Engineer: The target is vacuolar protein sorting-associated protein 29 from Parabasalia: MLILVIGDLHIPSRSYSIPAVFKESLSTGKIHQILCTGNLCTRSEIEMLRKFCSDVQIVRGEFDEDDVTECEQLSVTVGSFKIGLVSSYTLIPSNDKARLAAKARELDADILAFGGGHQAGMYQKDGKLYINPGSATGAFCAENPEPRPSFILINIQGNSAITYIYTLEADGTMKVDKDVFQKEGEDE

The starting nanobody, numbered sequentially, is: EVQLVESGGGLVQPGGSLRLSCAASGVTFDILLMGWFRQAPGKGREFVATHLFNRDGDRTNYADSVKGRFTISRDNAGNSVYLQMNSLRAEDTAVYYCLFDILGGPGGGLPEEYWGQGTQVTVSS

Predicted starting complex, target first:
């Protein structure tokens, strides 16, 4: 089951669209669910995401218009995994690892997704996976003024999650970084 | 079309060793990941080991239950993956499947999973 994690689009204020190559890659009908970390920033972008998959779960970003969502955290269950989604602006200090760990415990999440900083990345700590999809448009921010467009896919297989970070490089090629997160010995 | 064929399974006594092989044919686009999963009767499919192709270097990952006993490797051409299984135990009894994740198209397709048909490993005294 493929889960798309995407966010920090900042359309139209900082970018006009996600890269055409992303639209092509994601329009295959293979996406089971979309988890959006926020900052779209309009309802039109929700409809764009629905072209990839009808199941779109969104937490609010700091710059989202009022009618996008009021939700600041949620969780979903996919196979044996509970995936948490939290609004980055509610974390003080910004994306602090201790605050993220506290949120993962609060949500009882195996995987916690969050936005902000516009830098895609992943790390594992204390049996949990933490992921940031970066900016799907490559939108600038103060901490990362020239980000590359990126998104994350999670492939859930039994008690393991295979995570793929897709990054569109400056030369137009797609880089795919991979890691495996194993849930501790649990059966289906 | 991509096809995976596992081999090397069989019956072995506890403490014994087996070497599994999986060969891919029909591979057109980049291989992202090679791996081994297993399924015991009445259980779900369980992760065993993976070999990841990353730009900054290849990485291997193992399930805790097999660390130090199993070793994943590949040939230099990159279309075959192996699993060396040492110090086998009764709980290692399962059907072993190889997995290849391959790009679904040139330069940016989504990952597509290809599974072998499985090879039986039985550890019995």
């Amino acid at each position: 089951m493929l889960i798309l994690v995407i966010g920090d689009l900042h359309i139209p204020s900082r970018s006009y669209s996600i890269p055409a190559v992303f639209k092509e890659s994601l329009s295959t009908g293979k996406i089971h669910q979309i988890l959006c970390t926020g900052n779209l920033c309009t309802r039109s972008e929700i409809e764009m995401l629905r072209k990839f998959c009808s199941d779109v779960q969104i937490v609010r970003g700091e710059f989202d218009e009022d009618d996008v969502t009021e939700c600041e955290q949620l969780s979903v269950t996919v196979g044996s995994f509970k995936i948490g989604l939290v609004s980055s602006y509610t974390l003080i200090p910004s994306n602090d690892k201790a605050r993220l760990a506290a949120k993962a415990r609060e949500l009882d999440a195996d995987i916690l997704a969050f936005g902000g900083g516009h830098q895609a990345g992943m790390y594992q700590k204390d049996g949990k996976l933490y992921i940031n999809p970066g900016s799907a448009t490559g939108a600038f921010c103060a901490e990362n003024p020239e980000p590359r467009p990126s998104f994350i896919l999670i492939n859930i297989q039994g008690n393991s999650a295979i995570t793929y970070i897709y990054t569109l490089e400056a030369d137009g090629t797609m880089k795919v970084d991979k890691d495996v997160f194993q849930k501790e010995g649990e059966d289906e | 079309e991509v096809q995976l064929v596992e081999s090397g399974g069989g019956l072995v006594q506890p403490g014994g060793s087996l070497r599994l092989s999986c060969a891919a044919s029909g591979v057109t686009f980049d291989i992202l990941l090679m791996g081994w999963f297993r399924q015991a009767p009445g259980k779900g499919r369980e992760f065993v080991a993976t070999h990841l192709f990353n730009r900054d270097g290849d990485r291997t990952n193992y399930a805790d239950s097999v660390k130090g006993r199993f070793t994943i490797s590949r040939d230099n051409a990159g279309n075959s993956v192996y699993l060396q299984m040492n110090s086998l135990r009764a709980e290692d009894t399962a059907v072993y499947y190889c997995l290849f994740d391959i790009l679904g198209g040139p330069g940016g397709g989504l990952p597509e999973e290809y599974w072998g048909q499985g090879t039986q490993v039985t550890v019995s005294s």

Analyst: All structures and binding effects here are computed, not measured.

Engineer: What does L33A do in the binder's CDR1?

Analyst: It is computed to be unfavorable. Leu33 rests against target Ile162, whereas alanine only grazes target Tyr164, and binder Thr50 loses target Val180. The shorter side chain probably leaves hydrophobic surface uncovered.

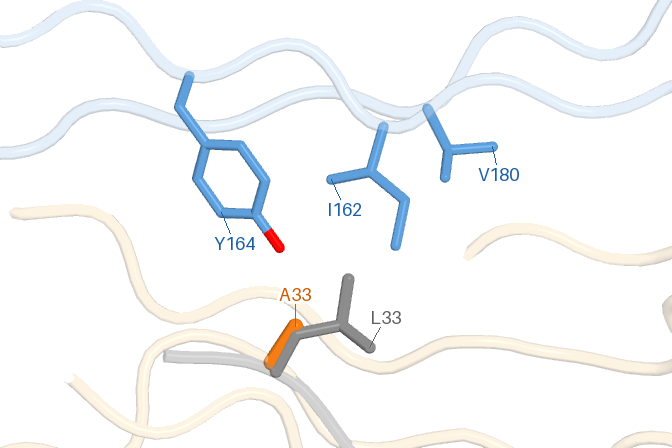
L33A near target Ile162, Tyr164 and Val180, with the old side chain gray, the new orange and target residues blue. Each close-up shows one of several predicted models, with close polar atoms joined by dashes; some don't hold up in repeat predictions, and the text doesn't count them.

Engineer: And L99F, in CDR3?

Analyst: This substitution is predicted to be beneficial, giving a new running best. Leu99 hardly reaches target Ile162, but the larger phenylalanine packs against it, plausibly filling a gap. Binder Asp101 also settles against target Tyr164.

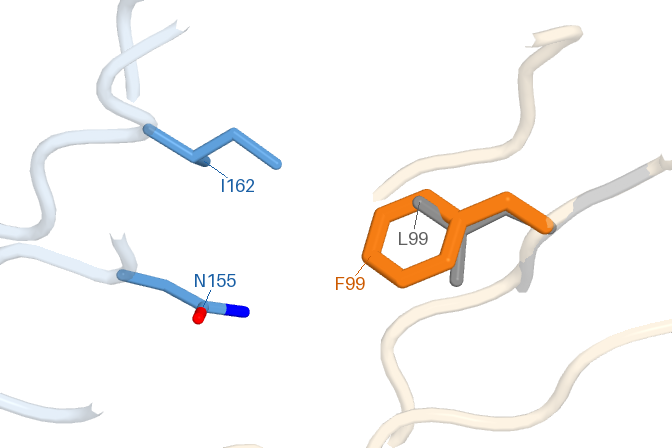
L99F beside target Asn155 and Ile162.

Engineer: What about L110H with P111I, also in CDR3?

Analyst: The pair is predicted to be strongly deleterious. Leu110 normally lies against target Ser25 and Leu153, and Pro111 against Leu153, Tyr164 and Tyr166. The variant has no reliable pose; polar histidine may suit this greasy patch poorly, or the loop may miss proline's rigidity.

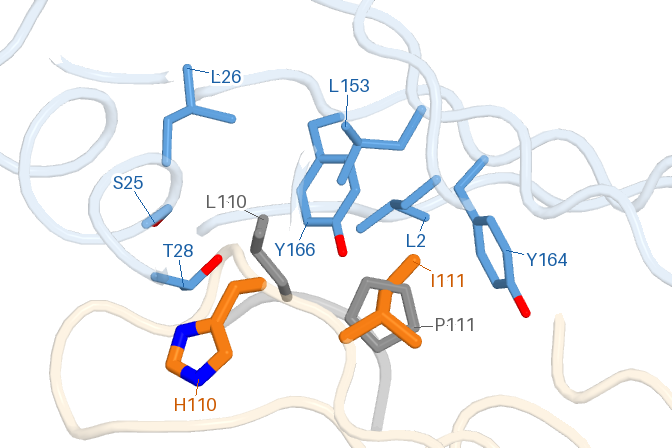
L110H and P111I near target Ser25, Leu153, Tyr164 and Tyr166.

Engineer: Suppose L110F comes with E113V?

Analyst: That is computed to be highly unfavorable, again without a dependable pose. Valine cannot make Glu113's hydrogen bonds to target Asn155 and Gln157, and phenylalanine may crowd Leu110's site. Either could be responsible.

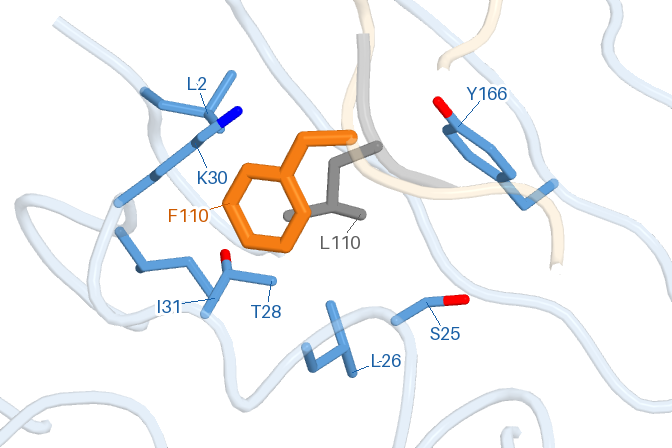
L110F near target Leu2, Ser25, Leu26 and Ile31.

Engineer: How does L33A fare with Phe99 present?

Analyst: It is predicted to be deleterious here too. Leu33's packing on target Ile162 and Tyr164 dwindles to glancing contact. Binder Asn54 and Asn61 gain contacts, but binder Arg55 approaches target Lys175, a potential repulsion.

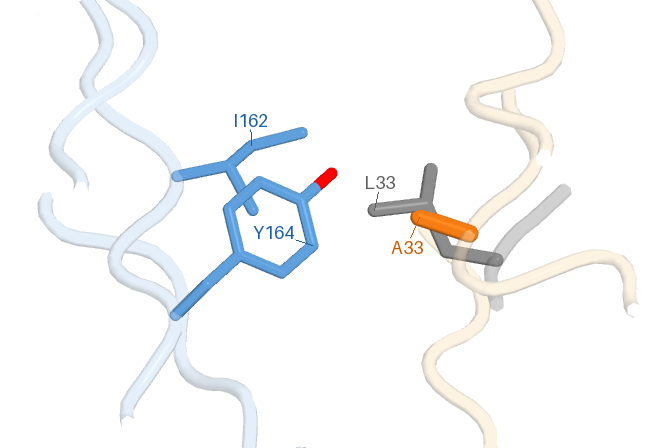
L33A beside target Ile162 and Tyr164.

Engineer: What happens with D101V and L110I?

Analyst: Together they are computed to be very unfavorable. Val101 still touches target Tyr164 but loses aspartate's hydrogen bond. Ile110 keeps target Leu153 while trading Ser25 for Leu2, Thr28 and Lys30. Binder Leu33 and Phe47 also lose contacts, suggesting a shifted fit that a new salt bridge from binder Arg55 to target Asp177 cannot offset.

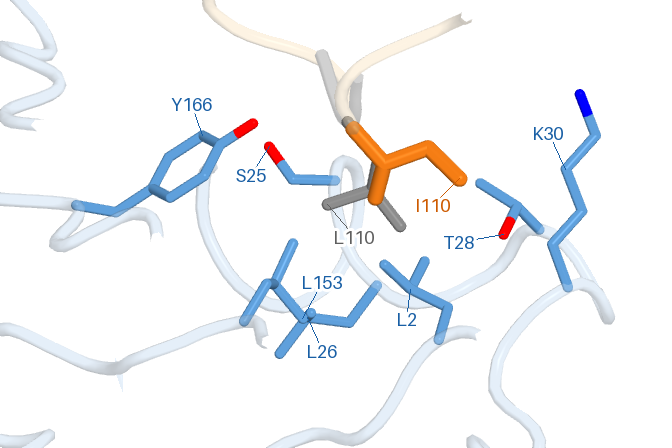
L110I among target Leu2, Ser25, Thr28, Lys30 and Leu153.

Engineer: How about L52V in CDR2 with L103R in CDR3?

Analyst: The combination is predicted to be beneficial and becomes the running best. Valine retains only target Lys178 from leucine's contacts with Lys178, Asp179 and Val180. Arg103 brushes target Tyr166, as leucine does, plus Met174 and Val176. Neither obviously explains the gain, which may come from binder Leu110 newly reaching target Phe151 and Tyr166.

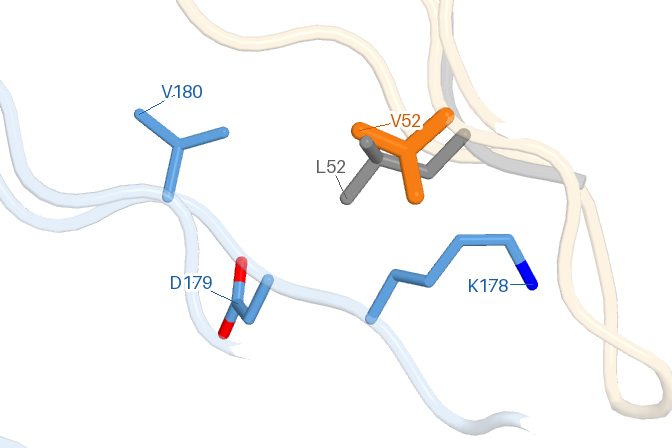
L52V beside target Lys178, Asp179 and Val180.

Engineer: And the CDR3 pair R103W and G108D?

Analyst: A strongly deleterious effect is predicted. Tryptophan loses even arginine's light contacts. Asp108 keeps glycine's backbone hydrogen bond to target Ser25 and adds Thr28 packing and a Lys30 salt bridge. However, binder Leu32 leaves target Tyr164 and binder Leu110 leaves Tyr166, which may cost more than the salt bridge returns.

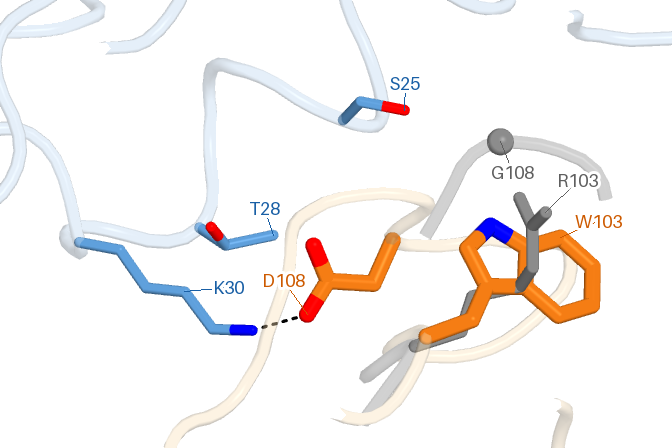
G108D and R103W with target Ser25, Thr28 and Lys30, the old binder overlaid on the new pose.

Engineer: What do L32I and L33F do in CDR1?

Analyst: They are computed to be markedly unfavorable, leaving the pose uncertain. Leu32 ordinarily contacts target Tyr164 and Lys178, and Leu33 contacts Ile162. Both replacements are hydrophobic, so shape is the likelier problem.

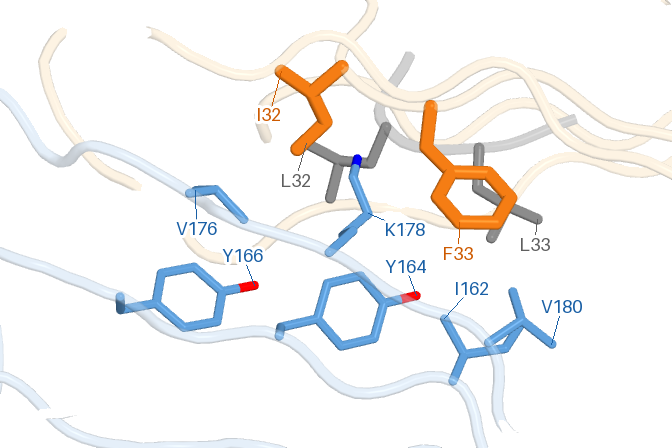
L32I and L33F near target Ile162, Tyr164 and Lys178.

Engineer: What if L33A accompanies F53W in CDR2?

Analyst: This variant is computed to be favorable, and both substitutions enter the running best. Ala33 maintains leucine's contact with target Ile162, and Trp53 preserves the backbone hydrogen bond to target Lys178. Binder Thr50 gains target Ile162 and binder Val52 gains Asp179 and Val180, though binder Phe47 loses some contacts. Alanine may let CDR2 settle closer in this setting, but neither substitution can be credited alone.

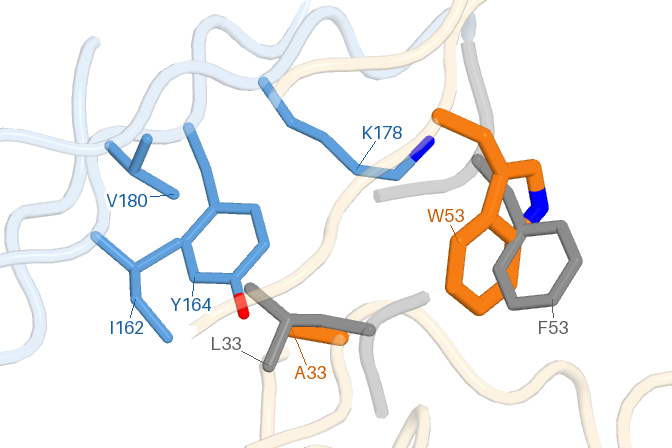
L33A and F53W with target Ile162, Tyr164, Lys178 and Val180.

Engineer: Then R59F, in CDR2?

Analyst: On its own it is predicted to be severely deleterious, and no trustworthy pose emerges. Arg59 forms a salt bridge with target Asp179 that phenylalanine cannot supply, so this charge pair appears important.

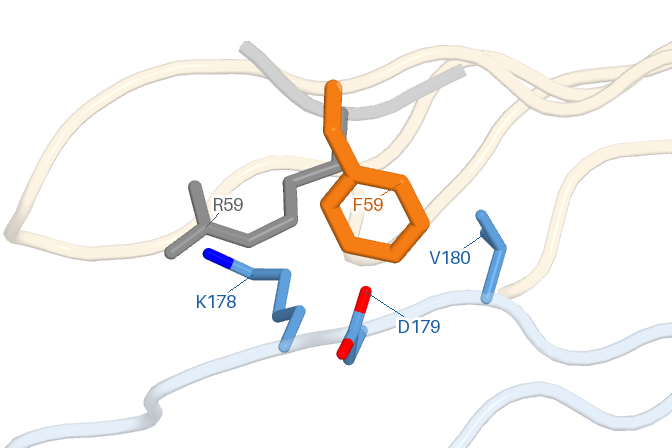
R59F near target Lys178, Asp179 and Val180, overlaid on the earlier pose.

Engineer: What follows from T50I in CDR2 with D101E?

Analyst: The result is computed to be unfavorable. Ile50 keeps threonine's contacts with target Ile162 and Val180, and Glu101 keeps aspartate's hydrogen bonds to target Asn155 and Tyr164. Yet binder Ala33, Phe99 and Leu110 each lose a contact, so the added bulk may nudge neighbors away.

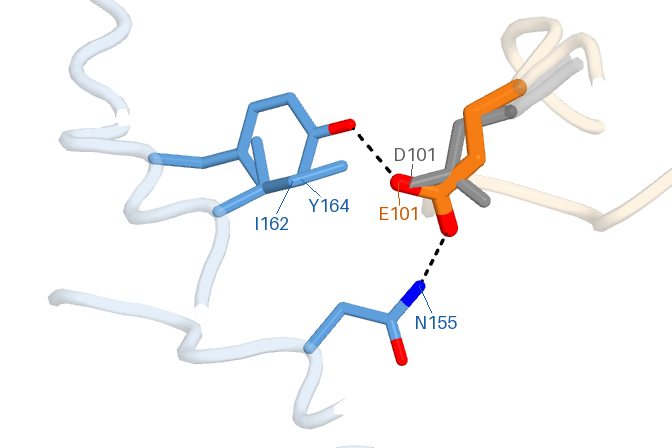
D101E beside target Asn155, Ile162 and Tyr164.

Engineer: And D101P with R103T?

Analyst: These are predicted to be highly deleterious, with no convincing pose. Proline removes Asp101's hydrogen bonds to target Asn155 and Tyr164 and constrains the backbone. Arg103 only skims target Val176, making proline the likelier, though unproven, cause.

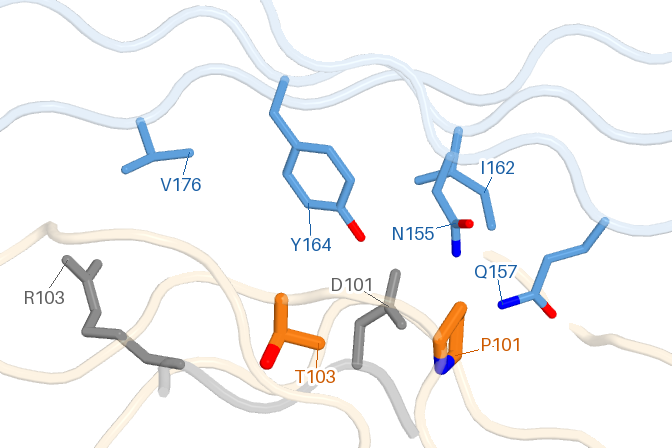
D101P and R103T near target Asn155, Tyr164 and Val176.

Engineer: How do G107Y and E112Q in CDR3 compare?

Analyst: They are predicted to be neutral, so the running best stands. Position 107 swaps faint contact with target Met174 for faint contact with Val21 and Ser25, while position 112 grazes target Lys30 either way. Both seem peripheral.

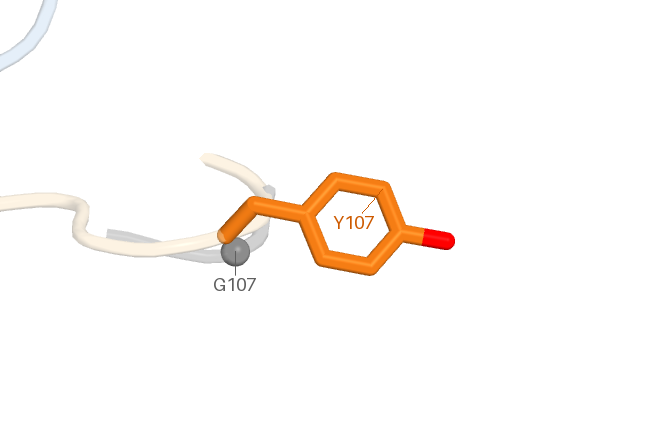
G107Y, with no target residue close enough to draw.

Engineer: What about V52L with L110P?

Analyst: That variant is computed to be strongly unfavorable. Leu110 by now nestles among target Ser25, Leu26, Ile31, Phe151, Leu153 and Tyr166; proline keeps only Ser25 and Leu153, adding Thr28. Leu52 loses target Val180, and binder Ala33 and Thr50 lose Ile162. Underfilling the hydrophobic pocket probably contributes.

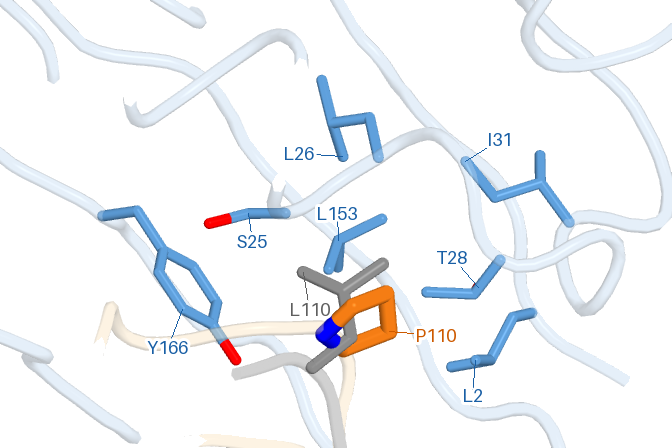
L110P among target Ser25, Leu26, Thr28, Ile31, Leu153 and Tyr166.

Engineer: And A33K with E112A?

Analyst: The pair is predicted to be very deleterious and cannot be placed reliably. Lysine would bring a long, charged side chain where Ala33 meets hydrophobic target Ile162. That seems more disruptive than losing Glu112's marginal contact with target Lys30, though the two are not separated.

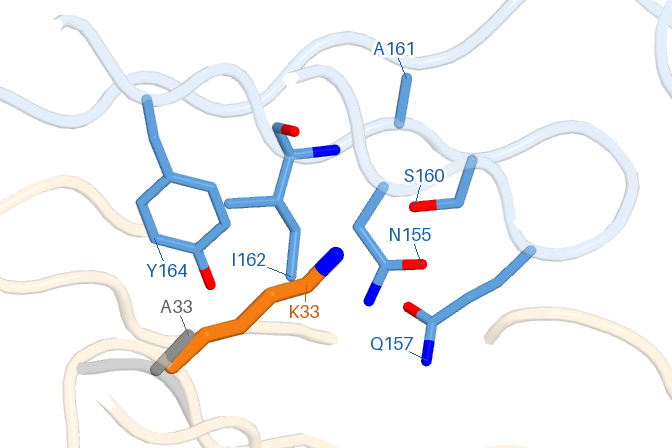
A33K near target Ile162 and Tyr164, overlaid on the earlier pose.

Engineer: What does V52Y do alongside G108D?

Analyst: The effect is computed to be highly unfavorable. Tyr52 adds a hydrogen bond to target Asp179 but loses Val180, while Asp108 adds one to target Ser25 and touches Val21. Binder Ala33 and Thr50 again part from target Ile162, as in the V52L variant, hinting that bulk at 52 disturbs this packing.

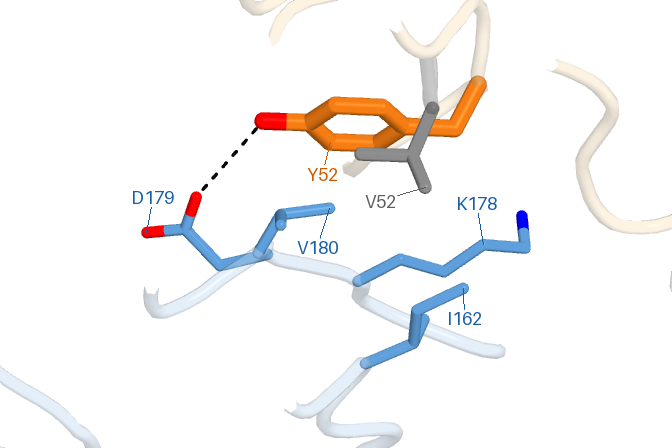
V52Y with target Ile162, Lys178, Asp179 and Val180.

Engineer: How about F99L with P111F?

Analyst: This is predicted to be neutral and is not carried forward. Leu99 gives up phenylalanine's packing on target Gln157 and Ile162, while Phe111 extends proline's Tyr164 contact to target Leu2, Leu153 and Asn155. Binder Gly108 and Gly109 lose backbone hydrogen bonds to target Ser25 and Tyr166. Gains and losses may cancel.

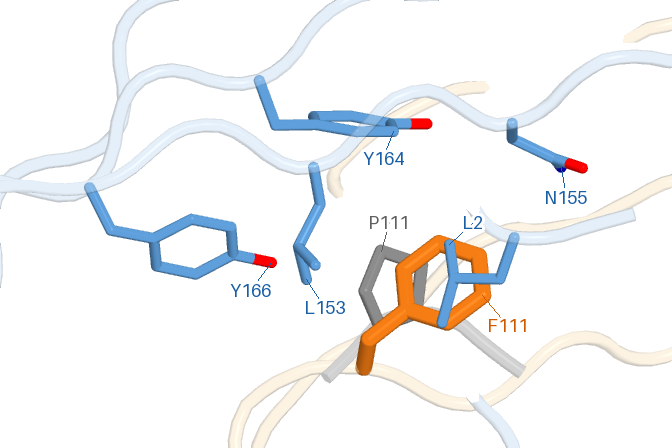
P111F among target Leu2, Leu153, Asn155, Tyr164 and Tyr166.

Engineer: Which design is best overall?

Analyst: The one carrying L33A, L52V, F53W, L99F and L103R. It is predicted to be far better than the start, with a confidently modelled interface: EVQLVESGGGLVQPGGSLRLSCAASGVTFDILAMGWFRQAPGKGREFVATHVWNRDGDRTNYADSVKGRFTISRDNAGNSVYLQMNSLRAEDTAVYYCFFDIRGGPGGGLPEEYWGQGTQVTVSS

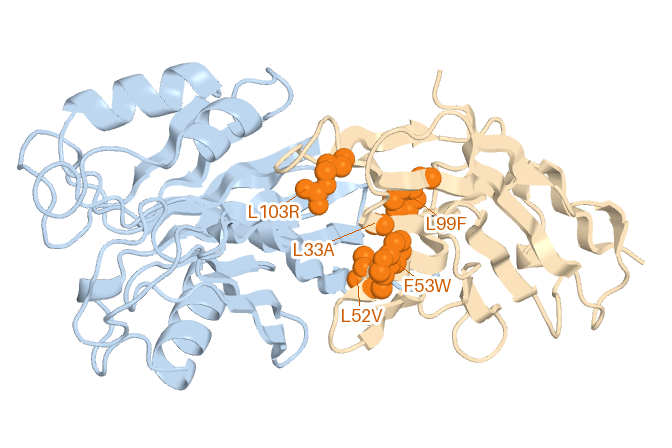
The final complex, with target pale blue, binder pale orange and changed side chains as orange spheres.

Engineer: So what does this target want from a binder?

Analyst: The predictions favor hydrophobic packing on its strands, secured by polar contacts. That means leucine at binder position 110 in the pocket around target Leu153, phenylalanine at 99 against target Ile162, and leucine at 32 against target Tyr164. Compact residues at binder 33, 50 and 52 are favored in the final setting with Trp53, although alanine at 33 alone is unfavorable in earlier ones.

The favored polar anchors run from binder Arg59 to target Asp179, Asp101 to Asn155 and Tyr164, and Glu113 to Gln157, with backbone bonds from binder Trp53, Gly108 and Gly109.

The predictions argue against removing Arg59's charge and, with less certainty because those substitutions come in pairs, against replacing Leu110, Asp101 or Gly108, or putting bulky or charged residues at 33 and large ones at 52.